Designing a nanobody against a peptidylprolyl isomerase

A surface that mixes charged and greasy groups poses an awkward chemical problem. A binder must cover the hydrocarbon while replacing the water it strips from nearby polar atoms. The site considered here, on a peptidylprolyl isomerase from an FCB group bacterium, is such a surface: aspartates and an arginine lie among leucine, isoleucine and proline side chains, mostly on loops.

Target sequence: MRAAHIVVDNEALAEVLLTKAKAGADFSLLARTHSKDPSGSDGGDLGPFKPGDLIPAFEQLVQSLAPGDVGGALKTPRGFHVIKRIY

Starting nanobody (VHH) sequence: QVQLQESGGGLVQAGGSLRLSCAASGRGVSRIAMGWFRQAPGKEREFVATIDSSGDDTYYTDSVKGRFTISRDNAKNTVYLQMNSLKPDDTAVYYCAATRHSDPIFLSPKFYPYWGQGTQVTVSS

Predicted structure:
Amino acid sequence: MRAAHIVVDNEALAEVLLTKAKAGADFSLLARTHSKDPSGSDGGDLGPFKPGDLIPAFEQLVQSLAPGDVGGALKTPRGFHVIKRIY
Amino acid sequence: QVQLQESGGGLVQAGGSLRLSCAASGRGVSRIAMGWFRQAPGKEREFVATIDSSGDDTYYTDSVKGRFTISRDNAKNTVYLQMNSLKPDDTAVYYCAATRHSDPIFLSPKFYPYWGQGTQVTVSS
Repeated sequence: MRAAHIVVDNEALAEVLLTKAKAGADFSLLARTHSKDPSGSDGGDLGPFKPGDLIPAFEQLVQSLAPGDVGGALKTPRGFHVIKRIY
Repeated sequence: QVQLQESGGGLVQAGGSLRLSCAASGRGVSRIAMGWFRQAPGKEREFVATIDSSGDDTYYTDSVKGRFTISRDNAKNTVYLQMNSLKPDDTAVYYCAATRHSDPIFLSPKFYPYWGQGTQVTVSS
């Protein structure tokens, strides 16, 4: 599997970004503009991963998405994650 | 560039405790997640624990949950692993590692570009 994420510390912003991304907005641009995580400068891309590579909650959300779909917002102590499944 | 150095390993009897330290240096060390991995003889390096850049969020592998505590002191750029109720199966070289991310969601060594040289922990029965 492969996914990208956007991390923000505001729930309302996360919901706006989720809506825009589901409507077809460029996920990489949204990540570069809004994400608080260092990966945002690279479009939020986490690279390829296998089951067991990430914490279960994150992998389960990605597994629930079809390739190309966007999900979330997943709340963590770090903030709110908007997640796109790449494949 | 991040440099990591572990300390605190040694020989301890089963049921005992050890505290490992990982001194970190380099640009941005306070903004990245860090973790501990271990490698027993003849086995692959395995995830033990991770902590986010602020020290508020942690994740542990099931076999150490409730016995080990990861913490960090960003004023000292040091991450700790408090190991209690040690078992012979905990015997390994323990490695400190750091990601390029702030989140403690990475359980695989491939997400950790920075590694210390390791410290030996030996738990005798």

All structures here are computed, and every effect on binding is a prediction from an interface score rather than a measurement. Residues are numbered sequentially along each chain, not by an antibody scheme.

At the outset, the binder's CDR3 loop forms backbone hydrogen bonds with target Asp53 and Ile55, covers target Leu46, Leu54 and Phe58, and reaches toward target Asp37 and Arg78. CDR2 also meets Arg78, along with target Pro77. Each design mutates the running best, initially this starting nanobody, and is compared with it.

Design 1. The mutation p.Ser108Tyr replaces a CDR3 serine that rests against target Asp53 and shares a backbone hydrogen bond with it. The design scores below the running best and is set aside. No reliable binding pose emerges, so there are no new contacts to inspect. An aromatic ring may be hard to accommodate where the two backbones come so close.

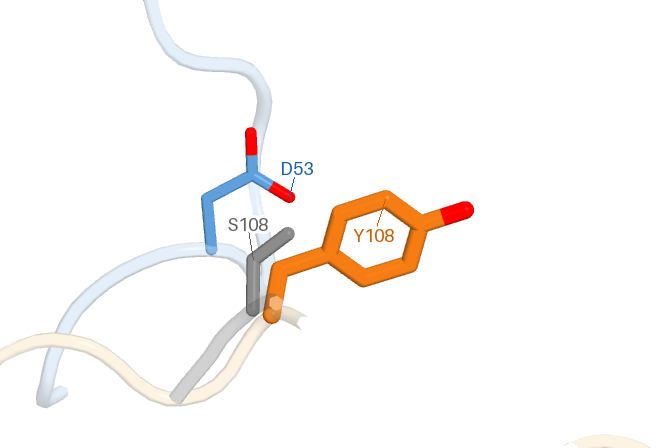
The mutation p.Ser108Tyr beside target Asp53, with the old side chain gray, the new one orange and target residues blue, as in all the close-ups. Throughout, dashed lines are the polar contacts of just the one model drawn; the text goes by what most predictions agree on, which may be fewer bonds.

Design 2. Binder Ser54, in CDR2, only grazes target Arg78. With p.Ser54Arg, the design scores about level with the running best and is not kept. The new arginine lies against Arg78, and binder Asp103 gains a hydrogen bond to target His81. Repulsion between the two positive side chains plausibly cancels the benefit of the added contact.

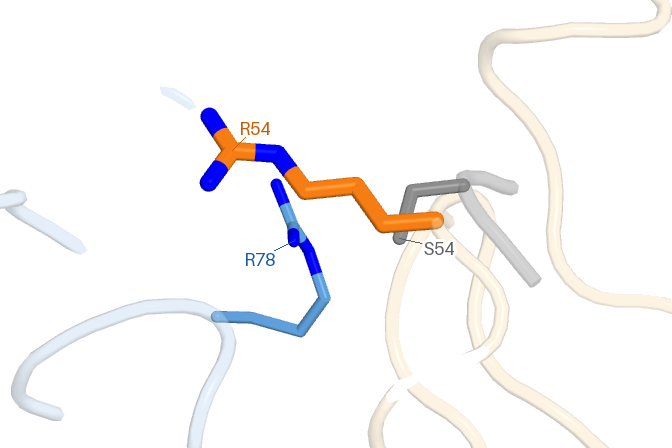
The mutation p.Ser54Arg with target Arg78.

Design 3. In CDR3, p.His101Arg replaces a histidine that hydrogen-bonds to target Asp37. The result falls below the running best and is dropped. The complex cannot be modelled with confidence. Arginine might seem a natural partner for aspartate, but its long, charged side chain may fit poorly with target Arg78 also in the neighborhood.

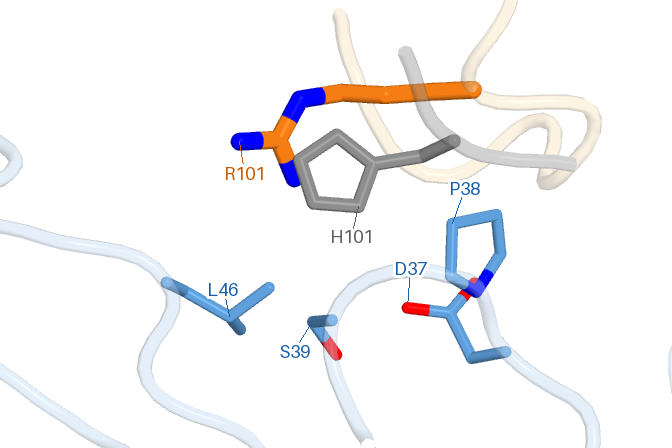
The mutation p.His101Arg among target Asp37, Pro38, Ser39 and Leu46.

Design 4. The mutation p.Ser54Ile puts a branched hydrocarbon in place of the binder serine that skims target Arg78. It scores roughly even with the running best, which stays unchanged. The isoleucine packs against Arg78, while binder Asp103 gains a hydrogen bond to target His81 and loses its close approach to target Asp37. These changes look favorable, and the contacts do not explain why they bring no gain.

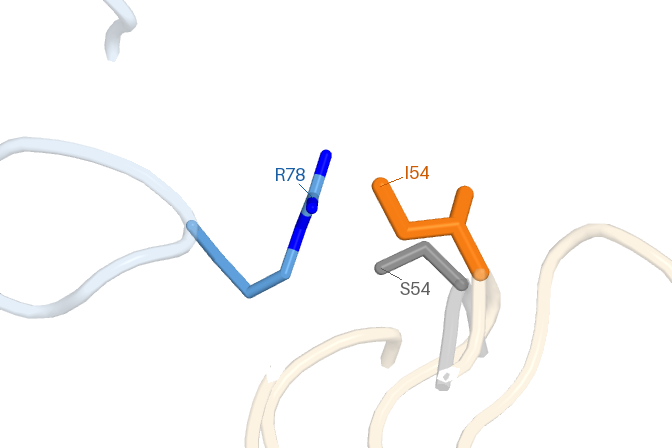
The mutation p.Ser54Ile with target Arg78.

Design 5. Binder Ile105, in CDR3, nestles against target Ile55 and Phe58 and makes a backbone hydrogen bond with the former. Shortening it by one carbon, through p.Ile105Val, gives a design that scores below the running best and is discarded. Its placement on the target is uncertain. Valine offers the same backbone groups, so the likelier cause is incomplete filling of the hydrophobic patch.

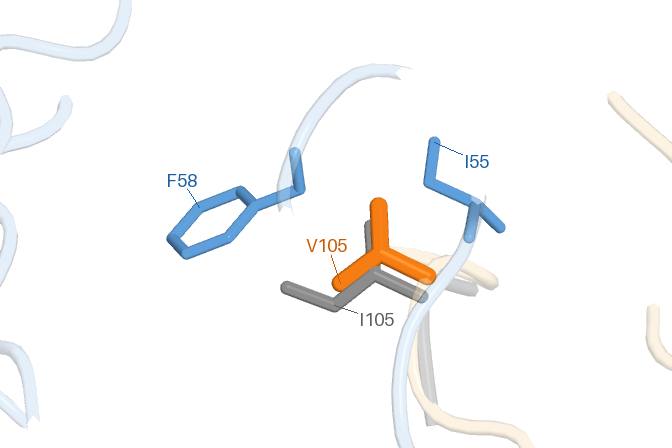
The mutation p.Ile105Val with target Ile55 and Phe58.

Design 6. Next comes p.Ser102Asp, at a CDR3 serine that hydrogen-bonds to target Asp37 and Arg78. This design scores below the running best and is not retained. No dependable pose is found. A carboxylate could attract Arg78, but it would also replace a hydrogen-bond donor with a negative charge beside Asp37, probably a poor exchange.

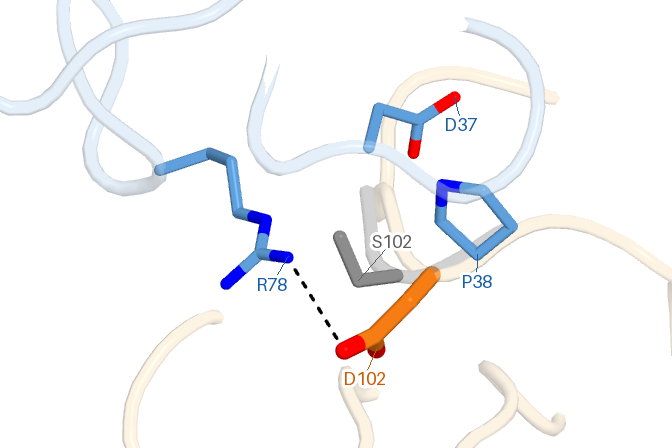
The mutation p.Ser102Asp with target Asp37, Pro38 and Arg78.

Design 7. Three mutations arrive together: p.Asp57Tyr, p.Phe106Met and p.Leu107Ile. Binder Asp57, in CDR2, touches target Pro77, and binder Phe106 covers target Leu46 and Leu54. Binder Leu107 contacts target Asp53, Leu54 and Ile55, with a backbone hydrogen bond to Asp53. The combination scores below the running best and is abandoned. It yields no trustworthy pose. Reshaping adjacent hydrophobic residues may spoil the fit of CDR3, but no single mutation can be blamed.

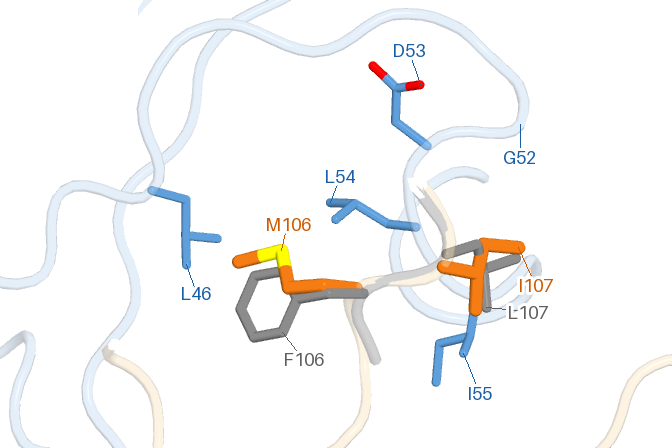
The mutations p.Leu107Ile and p.Phe106Met with target Leu46, Gly52, Asp53, Leu54 and Ile55.

Design 8. The mutation p.His101Ser exchanges the binder histidine bonded to target Asp37 for a small hydroxyl side chain. The design scores above the running best and takes its place. Serine preserves the hydrogen bond, and the surrounding contacts shift. Binder Arg31 meets target Pro38, binder Asp57 forms a salt bridge with target Arg78, and binder Asp103 bonds to target His5. Lost are the contacts of binder Ser102, Phe106 and Lys110 with target Arg78, Leu46 and Pro48, respectively. Removing the imidazole may let the loops settle more favorably.

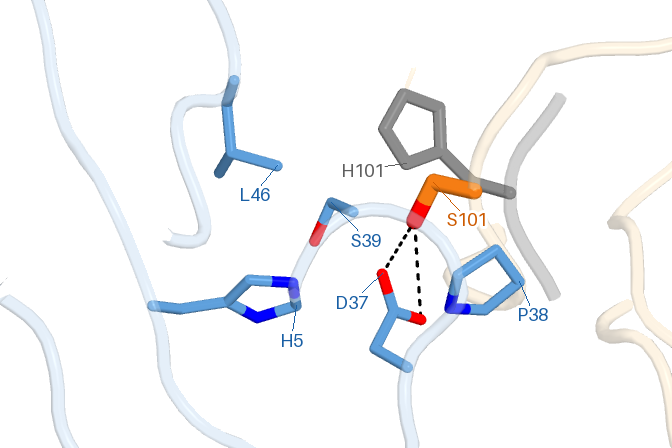
The mutation p.His101Ser among target His5, Asp37, Pro38, Ser39 and Leu46.

Design 9. In this new background, binder Ser54 has no lasting contact with the target, and p.Ser54Ile is tried again. It scores above the running best and is carried forward. The isoleucine lies against target Pro77 and Arg78, while binder Asp103 and Pro104 give up their packing against Arg78. A proline ring and the hydrocarbon stem of an arginine are suitable partners for isoleucine. The contrast with design 4 suggests that the benefit depends on how the loops are seated.

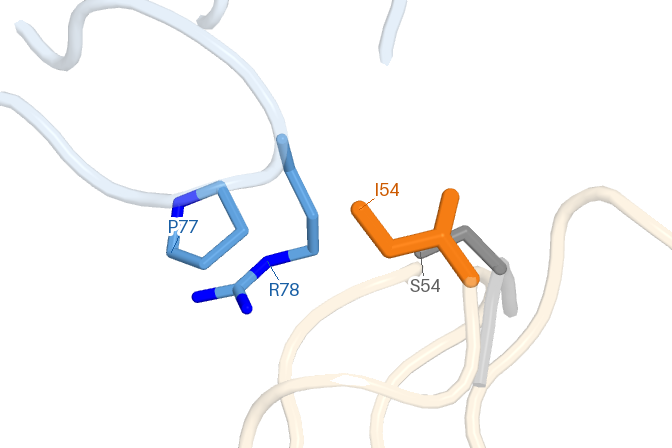
The mutation p.Ser54Ile with target Pro77 and Arg78.

Design 10. Binder Gly28, in CDR1, makes no persistent contact with the target. The mutation p.Gly28Thr scores about the same as the running best and is left behind. Threonine finds no partner either, as expected for a position outside the interface.

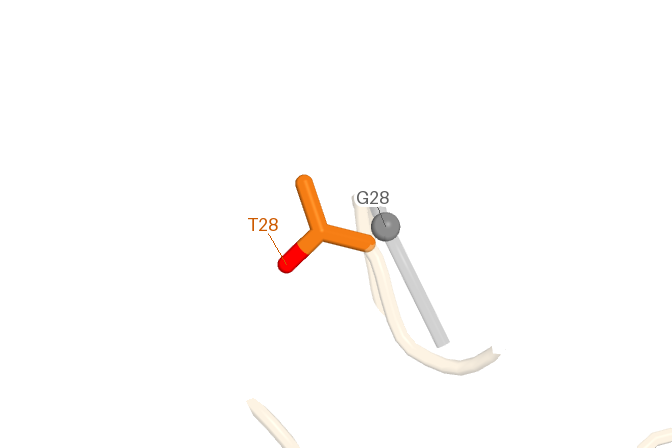
The mutation p.Gly28Thr, with no target residue near enough to be drawn.

Design 11. The mutation p.Asp103Ser removes a CDR3 carboxylate that hydrogen-bonds to target His5 and forms a salt bridge with target Arg78, but also sits near the like charge of target Asp37. The design scores far below the running best and is rejected. Serine merely brushes target His5, Asp37 and His81. Binder Asp52 loses its salt bridge to Arg78, and binder Ile54 and Asp56 leave target Pro77, although binder Phe106 and Lys110 recover their earlier contacts. The carboxylate apparently contributes much more to this polar network than its repulsion from Asp37 costs.

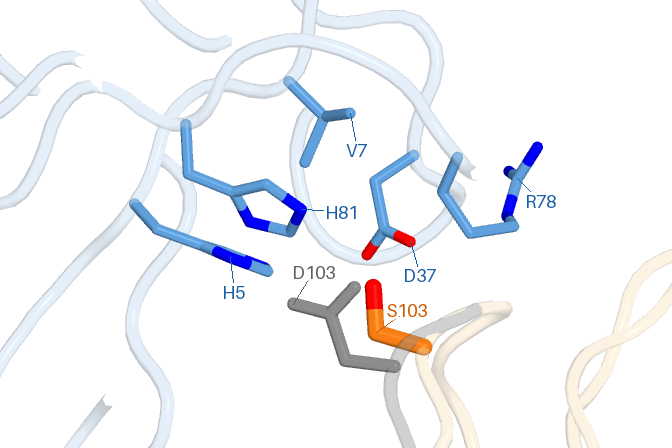
The mutation p.Asp103Ser among target His5, Val7, Asp37, Arg78 and His81.

Design 12. Binder Ser102 now hydrogen-bonds to target Asp37 alone, and p.Ser102Asp is repeated. The variant lands far below the running best and is dropped. The aspartate makes backbone hydrogen bonds with target Asp37 and Arg78, touches target Pro38, and packs against Arg78 in a salt bridge. However, the serine's side-chain bond to Asp37 is gone, binder Asp52 loses its own bridge to Arg78, and binder Ile54 loses contact with target Pro77 and Arg78. The new charge seems to compete for an arginine that already has partners.

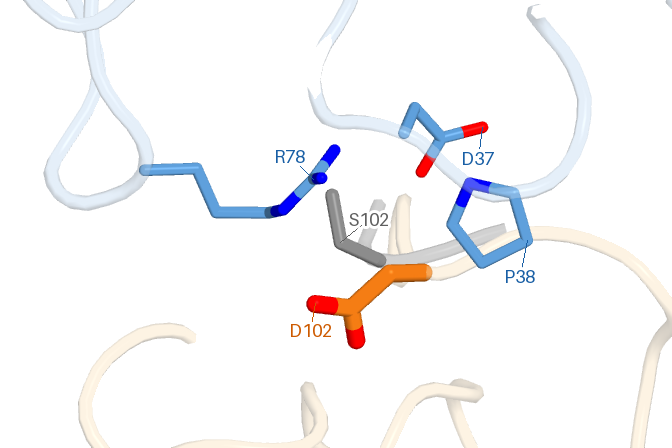
The mutation p.Ser102Asp with target Asp37, Pro38 and Arg78.

Design 13. This design combines p.Ile32Thr, p.Ser101Tyr and p.Ser108Ala. Binder Ile32, in CDR1, lightly touches target Pro38, binder Ser101 bonds to target Asp37, and binder Ser108 lies against target Asp53 with a backbone hydrogen bond. Together the mutations score far below the running best, and none is kept. Thr32 has no stable contact, Tyr101 packs against target Ser39 and Leu46, and Ala108 retains the serine's interactions. Some CDR3 contacts return, but binder Asp52 and Asp57 lose their bridges to target Arg78, and binder Ile54 leaves target Pro77. This loosening of CDR2 may explain the decline, though which mutation causes it is unresolved.

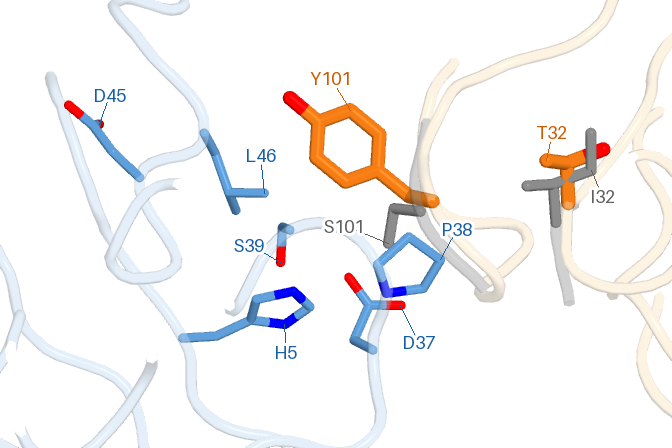
The mutations p.Ser101Tyr and p.Ile32Thr with target His5, Asp37, Pro38, Ser39, Asp45 and Leu46.

Design 14. The mutation p.Ser108Pro alters the binder residue that adjoins target Asp53 and bonds to it backbone to backbone. It scores far below the running best and is set aside. No convincing pose results. Proline lacks an amide hydrogen and restricts the chain's conformation, either of which could disrupt the backbone pairing.

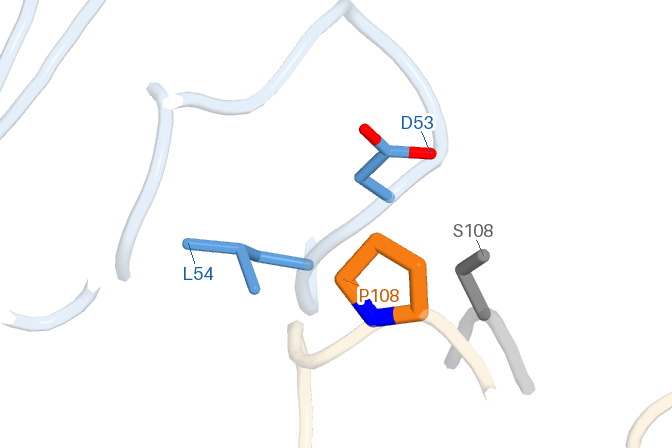
The mutation p.Ser108Pro, laid onto the earlier design's pose, with target Asp53 and Leu54.

Design 15. Here p.Tyr59Leu, p.Ser101Tyr and p.Pro104Ala are made together. Binder Tyr59, in CDR2, rests on target Ile55 and Pro56, binder Ser101 bonds to target Asp37, and binder Pro104 grazes target Ile55 and Arg78. The design scores above the running best and succeeds it, with all three mutations retained. Leu59 only brushes Ile55, Ala104 has no regular contact, and Tyr101 covers target Ser39 and Leu46. Binder Asp56 replaces Asp57 in a salt bridge to Arg78, binder Ser102 packs against that arginine, and binder Asp103 bonds to target Thr76. Binder Ile54 and Asp56 move off target Pro77. Losing the proline may free CDR3 to accommodate the tyrosine, but the credit belongs to the combination, especially as Tyr101 made the same contacts in design 13.

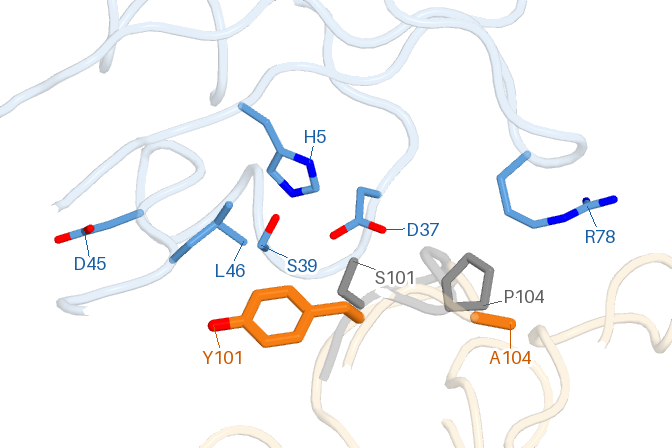
The mutations p.Ser101Tyr and p.Pro104Ala among target His5, Asp37, Ser39, Asp45, Leu46 and Arg78.

Design 16. Binder Asp103 now hydrogen-bonds to target Thr76 and His81 and packs against target Thr76 and Arg78, still close to target Asp37. The mutation p.Asp103Asn removes its charge while nearly preserving its shape. The design scores far below the running best and is discarded. Asparagine keeps both hydrogen bonds and its contact with Arg78, but no longer packs against Thr76, and binder Ser102 loses its packing on Arg78. Taken with design 11, this suggests that the negative charge itself matters near the target's arginine and histidines.

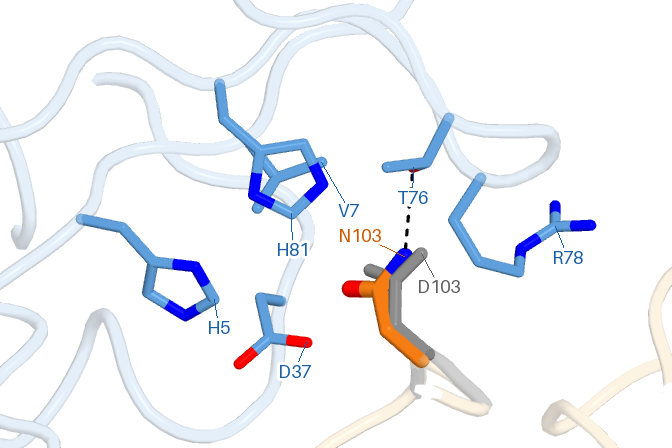
The mutation p.Asp103Asn among target His5, Val7, Asp37, Thr76, Arg78 and His81.

Design 17. The mutation p.Asp57Tyr, on its own this time, replaces the CDR2 aspartate that touches target Pro77. It scores far below the running best and is not adopted. Tyrosine also packs against Pro77, binder Ser108 gains a hydrogen bond to target Asp53, and binder Asp103 is no longer close to target Asp37. These contacts do not account for the drop. One possibility is that the aspartate helps attract target Arg78 even without a direct salt bridge.

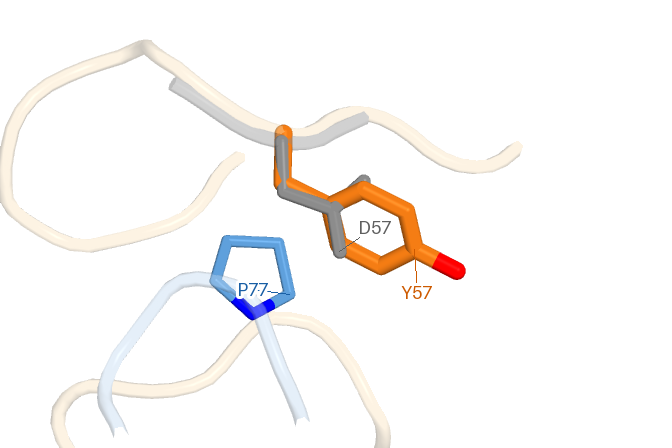
The mutation p.Asp57Tyr with target Pro77.

The best design overall is design 15, which scores far above the starting nanobody and has a confidently predicted interface. Relative to the start, it carries p.Ser54Ile, p.Tyr59Leu, p.His101Tyr and p.Pro104Ala.

Final sequence: QVQLQESGGGLVQAGGSLRLSCAASGRGVSRIAMGWFRQAPGKEREFVATIDSIGDDTLYTDSVKGRFTISRDNAKNTVYLQMNSLKPDDTAVYYCAATRYSDAIFLSPKFYPYWGQGTQVTVSS

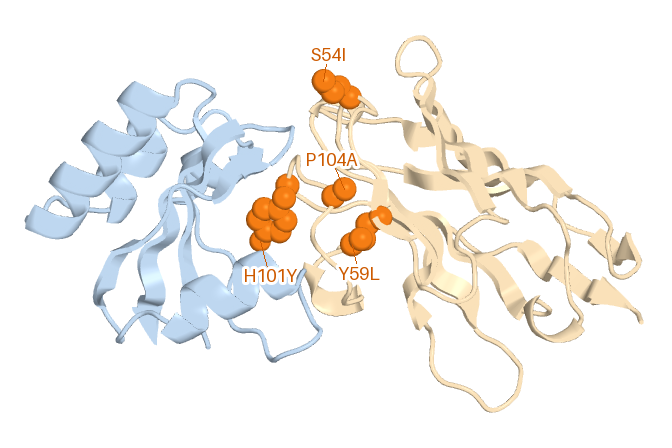
The final complex, with the target pale blue, the binder pale orange and the side chains that differ from the start shown as orange spheres.

The predictions favor a binder that serves two neighboring surfaces. On the largely hydrophobic one, binder Ile105, Phe106, Leu107 and Phe111 together cover target Leu46, Leu54, Ile55 and Phe58, and position 105 prefers isoleucine to valine. The backbone at binder positions 105, 107 and 108 pairs with target Ile55 and Asp53, and binder Lys110 supplies a positive charge for Asp53. Serine suits position 108, whereas tyrosine and proline are disfavored.

On the polar surface, the predictions favor a neutral hydroxyl at binder position 102 for target Asp37, and a carboxylate at 103 among target Thr76, Arg78 and His81. Target Arg78 is best met by binder Asp52 and Asp56, with isoleucine alongside at 54 and aspartate retained at 57. Binder position 101 accepts serine, or tyrosine when accompanied by Leu59 and Ala104, but arginine is disfavored. The modelled results argue against neutralizing binder Asp103 or Asp57, and against adding a carboxylate at 102, where a new salt bridge comes at the expense of established contacts.